Designing a nanobody against ribosomal protein L7Ae

The target is ribosomal protein L7Ae from Lutispora thermophila: MLGMAYKAGQVVTGEDTTRNAIRKNRVKLLIIAEDASDNTKKRFINSSVYYNVPYVICLTKIEMSRSLGQKIRSVAGIIDEGIAKYLMNLVENCV

The starting nanobody, numbered sequentially along its chain: QVQLQESGGGLVQPGGSLRLSCAASGRTGDRNDYSWFRQAPGKEREFVATALWSRGEKFYADSVQGRFTVSRDNAKNTVYLQMNSLKPEDTAVYYCAIAMYARYGMWATYWGQGTQVTVSS

Predicted structure:
Amino acid sequence: MLGMAYKAGQVVTGEDTTRNAIRKNRVKLLIIAEDASDNTKKRFINSSVYYNVPYVICLTKIEMSRSLGQKIRSVAGIIDEGIAKYLMNLVENCV
Amino acid sequence: QVQLQESGGGLVQPGGSLRLSCAASGRTGDRNDYSWFRQAPGKEREFVATALWSRGEKFYADSVQGRFTVSRDNAKNTVYLQMNSLKPEDTAVYYCAIAMYARYGMWATYWGQGTQVTVSS
């Protein structure tokens, strides 16, 4: 699901890019890697709560990067609301 | 459908301590994260601390690290902020927020009304 959404332009990655997208209300769901650094988690949870953006802590950085097909990534911002709602149903079992 | 009630604010001298409480009522579910933010006059609301449901992880703003401790009592749906070694720059309205999964995959974030903390001689 993430790999297809990424190729369709419905996912942003990279810390600065994703934070800017959150501030501009483009992100409908933020996924934060389980093994992201404490500083990354703090930054993105802070922004997500402040801007009322749904977030989940799910997937390792390796799992997320394999789903996106490229670089090791700590966060992924889902742009499409329909995809975000679908993913939120799937990730209910994440810790 | 969730209501947050903050309490414990007040006037305190520099170096003093306060303990804030935030009680959540309504349908909170079992997967919720609590955050504390604060807003001083003329400034934007800023992050203070977060207590995650998962693994008991806690995060603090650099300005309060080592002085503030966030904790939660899940049986009471309550989060606490223990504030020690208070400084005049800690003066602000303190807000509690809860982030939670709603049924059917819907996310919900709720904010309290805030409680005033004033640190002054």

All structures and binding outcomes here are computed predictions, not laboratory measurements.

1. With R31N, F59Y, A102G and G105A, the binder is predicted to bind less tightly than the starting design, which stays the current lead. In CDR1, Arg31 hydrogen-bonds to the backbone of target Glu92, whereas the shorter Asn only grazes target Val95. In CDR2, Phe59 lies against target Asp38, Lys41, Lys42 and Ile45, and Tyr keeps only Asp38 and Lys42. In CDR3, Ala105 loses glycine's backbone hydrogen bond to target Asn89, while position 102 makes no lasting contact either way. Any of these losses could contribute.

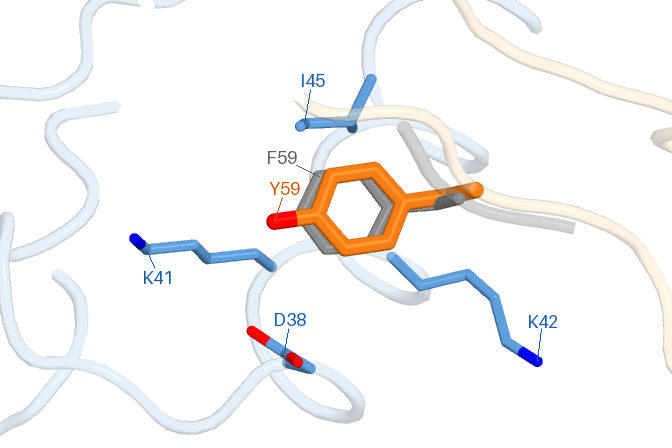
F59Y beside target Asp38, Lys41, Lys42 and Ile45, with the old side chain in gray, the new one in orange and the target's residues in blue. Here and below, any dashes link polar atoms that lie close in one sampled model; some don't hold up in repeat predictions, and the text doesn't count them.

2. R55L on the target: probable large impairment. Arg55 in CDR2 forms a salt bridge with Glu34 in a target loop, and with Leu the model cannot settle on a binding pose. Leucine has no charge to offer, so the salt bridge seems to outweigh any repulsion between the arginine and nearby target Lys41.

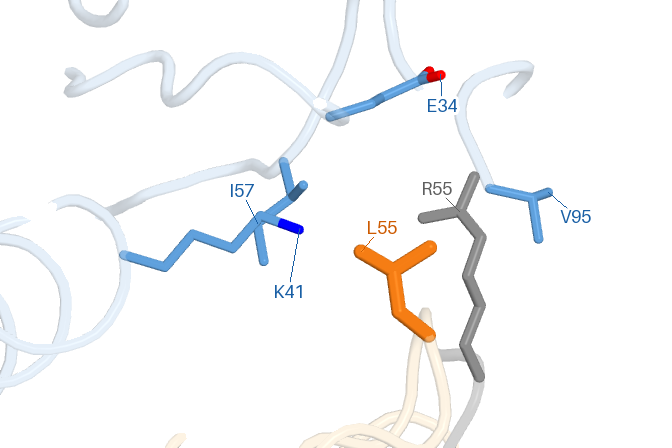
R55L with target Glu34, Lys41, Ile57 and Val95.

3. One would expect the variant with R31N, E57D, Y101F and T109E to bind far more weakly than the current lead. No reliable pose emerges, so only the old contacts offer clues. Shortening binder Glu57 could strain its salt bridge with target Lys41, and Arg31 again gives up its reach toward target Glu92. In CDR3, Tyr101, which rests on target Val56, loses its hydroxyl, and position 109 gains a charge beside target Asn52.

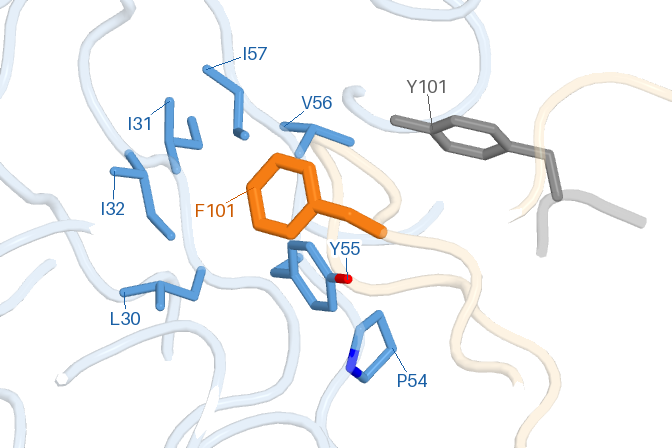
Y101F, laid onto the earlier design's pose, with target Tyr55, Val56, Ile57 and their neighbors.

4. With S54R, the binder appears in the model to bind more tightly, and this variant becomes the current lead. Ser54 in CDR2 only brushes target Val95, while Arg reaches Ile57 on a target strand. Arginine's long hydrocarbon stem can cover a nonpolar side chain, which probably explains the gain.

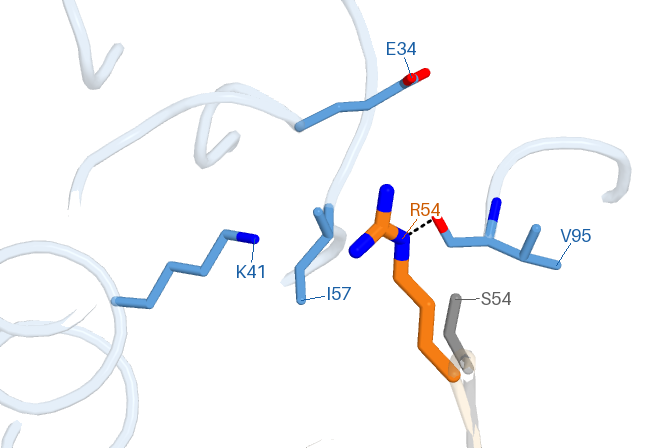
S54R with target Glu34, Lys41, Ile57 and Val95.

5. L52W, E57L, F59I and G105S on the target: probable large impairment. The model finds no convincing complex. Three swaps fall in CDR2, where Leu52 sits against target Ile45, Glu57 pairs with target Lys41, and Phe59 covers the same helix. A bulky Trp may crowd that surface just as the salt bridge and the flat ring disappear. Gly105 only skims target Met88 and Asn89 in this lead.

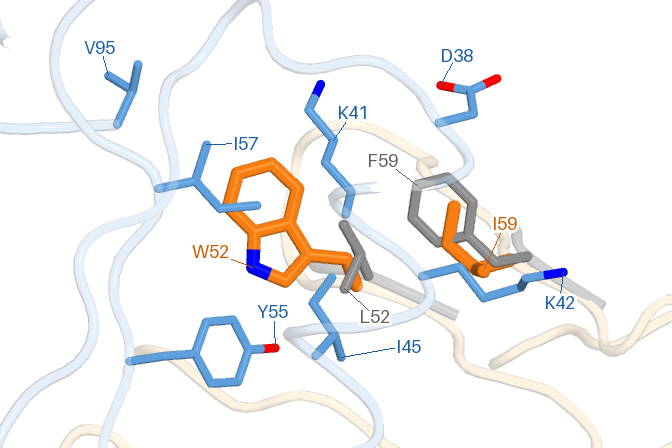
F59I and L52W with target Asp38, Lys41, Lys42, Ile45, Tyr55, Ile57 and Val95.

6. One would expect the variant with L52F and W107L to bind far more weakly than the current lead. It too lacks a reliable pose. Binder position 52 again gets a ring where leucine meets target Ile45, and CDR3 loses the broad Trp107 side chain lying on target Pro54 and Tyr55. Crowding at 52 would fit both this variant and the previous one, but neither tests it alone.

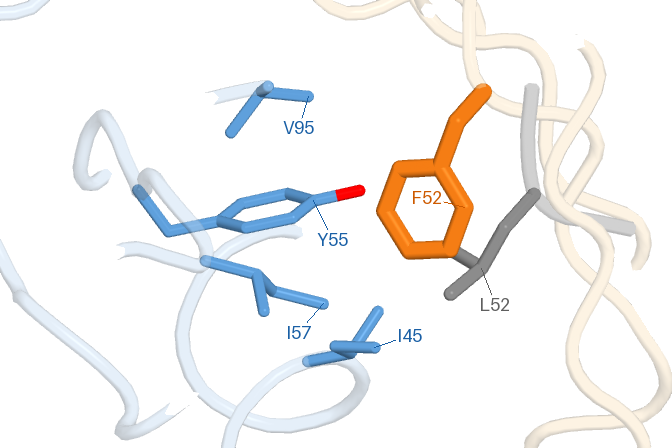
L52F with target Ile45, Tyr55, Ile57 and Val95.

7. With T109I, the binder is predicted to bind about as tightly, so the lead is unchanged. Ile makes firm contact with target Val49 and Asn52, which Thr109 only brushes. Binder Asp33 and Trp107 also settle against target Tyr55 and Val56, respectively. However, binder Arg103 loses a salt bridge with target Glu92, and the gains and loss may cancel.

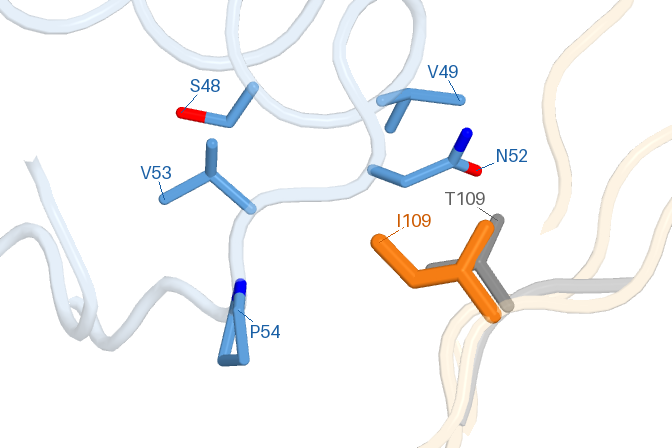
T109I with target Ser48, Val49, Asn52, Val53 and Pro54.

8. W53L, F59K, G105L and W107M on the target: probable large impairment. No trustworthy pose remains. The binder loses three aromatic contacts at once: Trp53 on target Val95, Phe59 on the helix, and Trp107 on target Pro54 and Tyr55. Lys59 could also be repelled by target Lys41 and Lys42, while Leu105 adds bulk to a position that had no side chain.

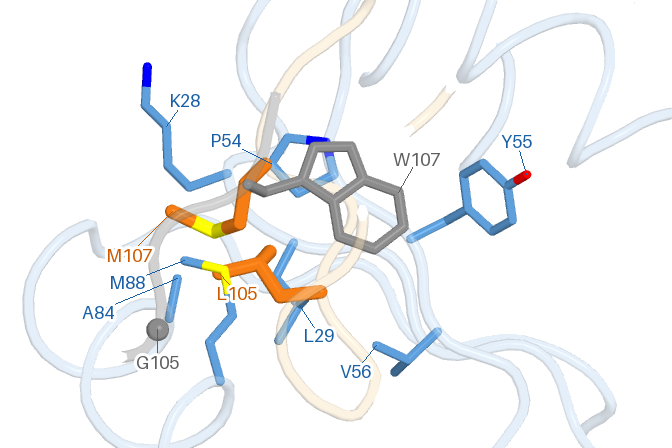
G105L and W107M, laid onto the earlier design's pose, with target Pro54, Tyr55, Val56, Met88 and their neighbors.

9. One would expect the Y104R variant to bind about as tightly as the current lead, which stays in place. Tyr and Arg at this CDR3 position both just graze target Asn89. With so little contact, even a big change in chemistry seems to matter little.

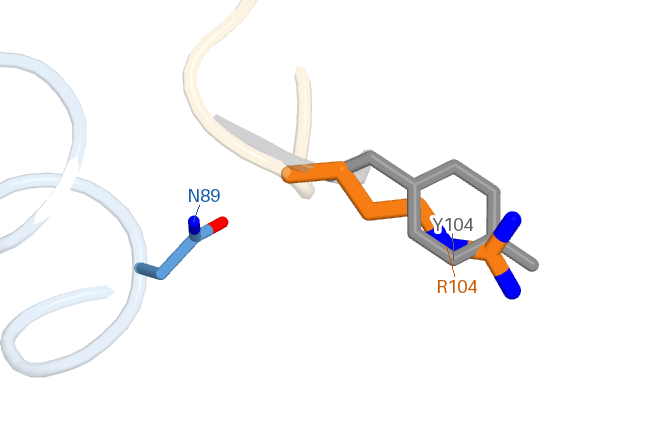
Y104R beside target Asn89.

10. With D33T, L52V, G105D and W107M, the binder is predicted to bind far less tightly. Thr33 preserves the hydrogen bond to target Tyr55, but Val52 has only a light hold on target Ile45. Asp105 makes no lasting contact, and Met107 keeps target Pro54 while losing Tyr55. Elsewhere, binder Arg54, Ala99 and Arg103 lose their contacts with target Ile57, Tyr55 and Glu92, respectively. This widespread loosening seems to outweigh new packing by binder Arg31 and Phe59.

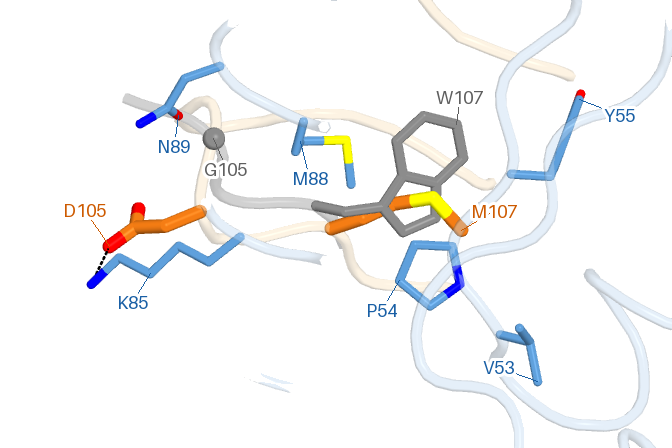
W107M and G105D with target Val53, Pro54, Tyr55, Lys85, Met88 and Asn89.

11. E57Q and W107G on the target: probable wash, and the lead stays. Gln57 gives up the salt bridge with target Lys41, but turns a likely repulsion from target Asp38 into a hydrogen bond. Gly107 keeps only a faint touch on target Pro54, while binder Arg103 gains packing against target Glu92. Either the gains offset the missing Trp, or it contributes less in this lead than its size suggests. Its removal alone therefore may not explain the earlier setbacks.

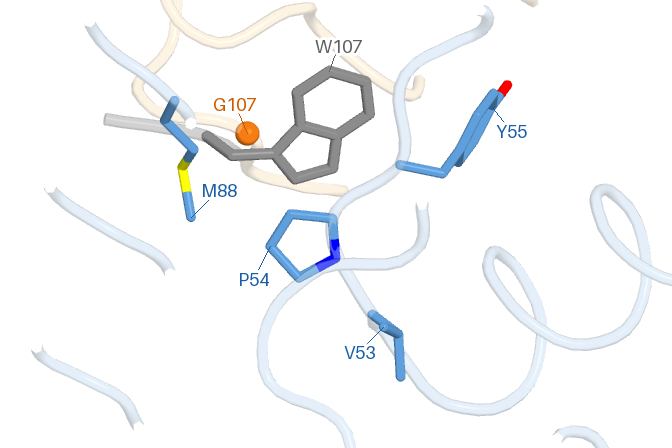
W107G with target Val53, Pro54, Tyr55 and Met88.

12. One would expect the variant with F59E and Y101N to bind far more weakly than the current lead. The model cannot place it with confidence. Glu59 might seem suited to target Lys41 and Lys42, but it sacrifices the ring and brings a negative charge near target Asp38. In this lead, binder Tyr101 hydrogen-bonds to the backbone of target Met88 and leans on Glu92, and Asn is probably too short to do the same.

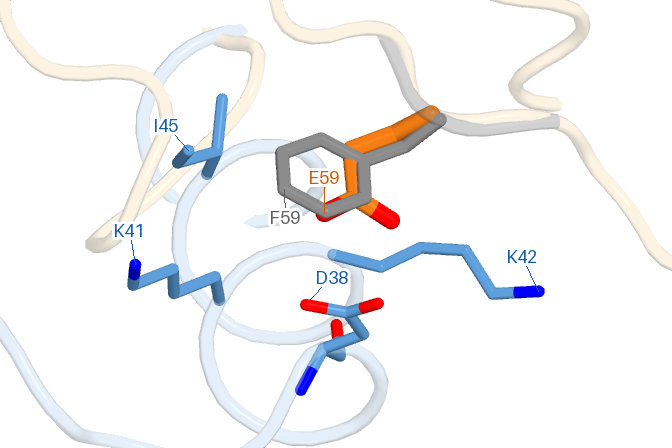
F59E, laid onto the earlier design's pose, with target Asp38, Lys41, Lys42 and Ile45.

13. With E57R and Y101R, the binder appears in the model to bind more tightly, giving a new current lead. Reversing the charge at 57 switches its salt bridge from target Lys41 to Asp38, though Lys41 is now a like-charged neighbor. Arg101 leaves target Met88 and Glu92 to hydrogen-bond with the backbone of target Tyr55 and rest on Val95.

The surroundings shift too. Binder Phe59 regains target Ile45, and Trp107 trades target Tyr55 for a nonpolar patch that includes Leu29. Binder Arg54 leaves target Ile57 and now pairs with Glu34, while binder Arg103 loses its salt bridge. The gain may come from either swap or from this overall reseating.

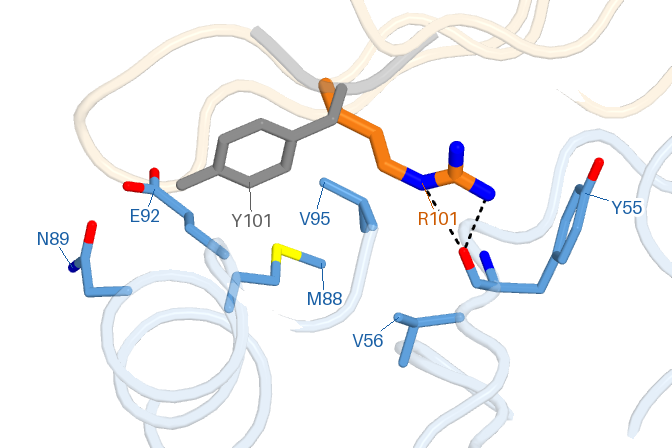
Y101R with target Tyr55, Val56, Met88, Asn89, Glu92 and Val95.

14. F59A, A97F, R101K and G105N on the target: probable large impairment. No dependable pose is found. Ala59 strips away most of the side chain covering the target helix, and Phe97 adds bulk in CDR3 next to target Val49. Lys101 keeps the charge but may not reproduce arginine's hydrogen bond to the Tyr55 backbone of the target. Asn105 could disturb the backbone bond that glycine makes to target Asn89 in this lead.

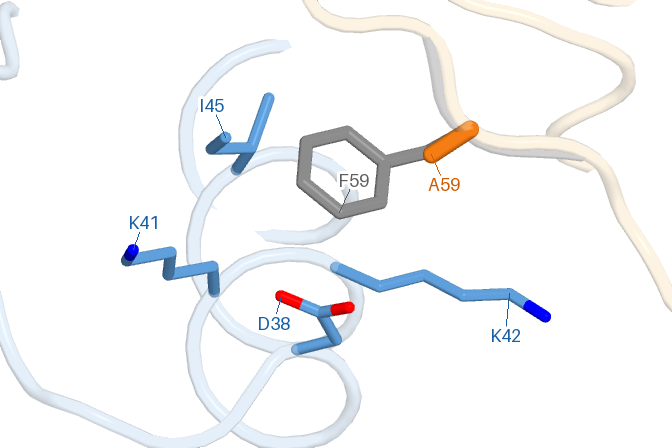
F59A, laid onto the earlier design's pose, with target Asp38, Lys41, Lys42 and Ile45.

15. One would expect the variant with R54Y, Y104G, W107S and T109I to bind more weakly than the current lead. Tyr54 lies on target Ile57 and Val95, but loses arginine's salt bridge with Glu34 and its hydrogen bond to the Cys94 backbone. Trp107 spans target Leu29, Pro54, Val56, Met88 and Val95, of which Ser keeps only Pro54. Binder Arg101 also loses its backbone hydrogen bond. Gly104 removes only glancing contacts, and the extra reach of Ile109 to target Val49 and Val53 apparently cannot make up the losses.

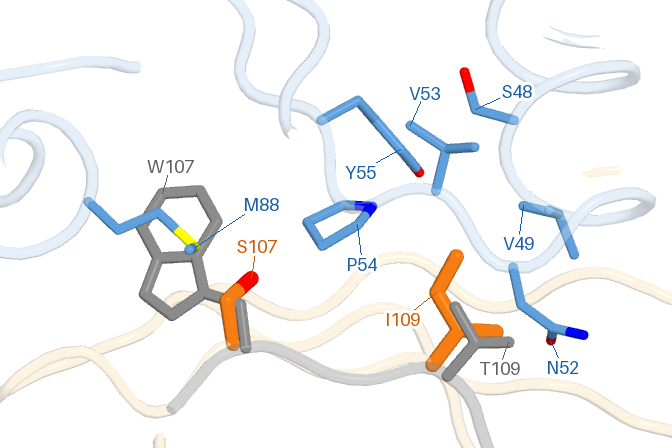
W107S and T109I with target Val49, Asn52, Val53, Pro54, Tyr55, Met88 and their neighbors.

16. With R31N, L52V, K58T and T109I, the binder is predicted to bind more tightly, and this variant takes the lead. Asn31 keeps the contact with target Val95, and Ile109 adds target Val53 to its contact with Asn52. The smaller Val52 eases off target Ile45, which binder Thr50 now meets. Position 58 has no lasting contact before or after.

Binder Arg55 regains its salt bridge with target Glu34, and Arg54 adds a hydrogen bond to the backbone of target Asn93. Binder Arg57 loses its bridge to target Asp38, and Phe47 lets go of target Lys42. Three of these swaps also appear in variants predicted to be weaker, so their value probably depends on their companions.

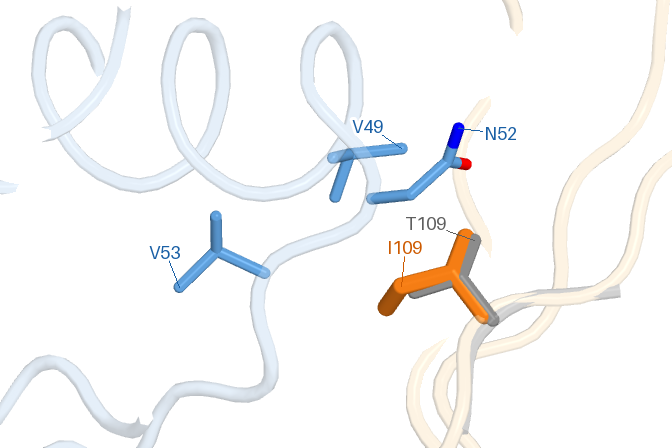
T109I with target Val49, Asn52 and Val53.

This last variant is the best overall, with a confidently modelled interface and far stronger predicted binding than the start. It carries R31N, L52V, S54R, E57R, K58T, Y101R and T109I.

Its sequence is: QVQLQESGGGLVQPGGSLRLSCAASGRTGDNNDYSWFRQAPGKEREFVATAVWRRGRTFYADSVQGRFTVSRDNAKNTVYLQMNSLKPEDTAVYYCAIAMRARYGMWAIYWGQGTQVTVSS

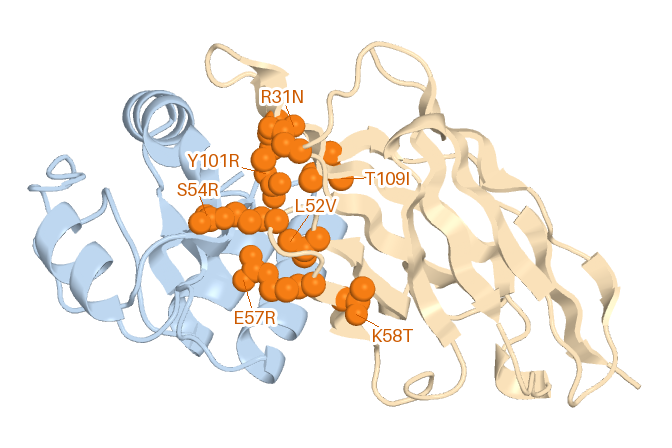
The whole final complex, with the target in pale blue, the binder in pale orange and the side chains that differ from the start as orange spheres.

So what does this target want from a binder? The predictions favor long, positively charged side chains in CDR2. Arg54, Arg55 and Arg57 all end up forming salt bridges with target Glu34, and single swaps support arginine at 54 and 55. In CDR3, they favor Arg101, which can reach the backbone of target Tyr55 while resting on Val95.

Along the target helix from Asp38 to Tyr50, the predictions favor aromatic cover from binder Phe59, Phe37, Phe47 and Trp111, with Asp62 pairing with target Lys42. Every variant that replaces Phe59 is predicted to be weaker, though each carries other swaps. On the neighboring surface, binder Asp33 hydrogen-bonds to target Tyr55, Trp107 fills the nonpolar patch around target Pro54, Val56 and Met88, and Ile109 meets target Asn52 and Val53. Trp107 is worth keeping, although one variant does without it at no net predicted cost.

The predictions argue against removing the charge at binder position 55. More tentatively, since these changes never come alone, they also disfavor a ring at 52, where Leu or Val fits, and any side chain in place of Gly105. Position 104 appears to have room for variation.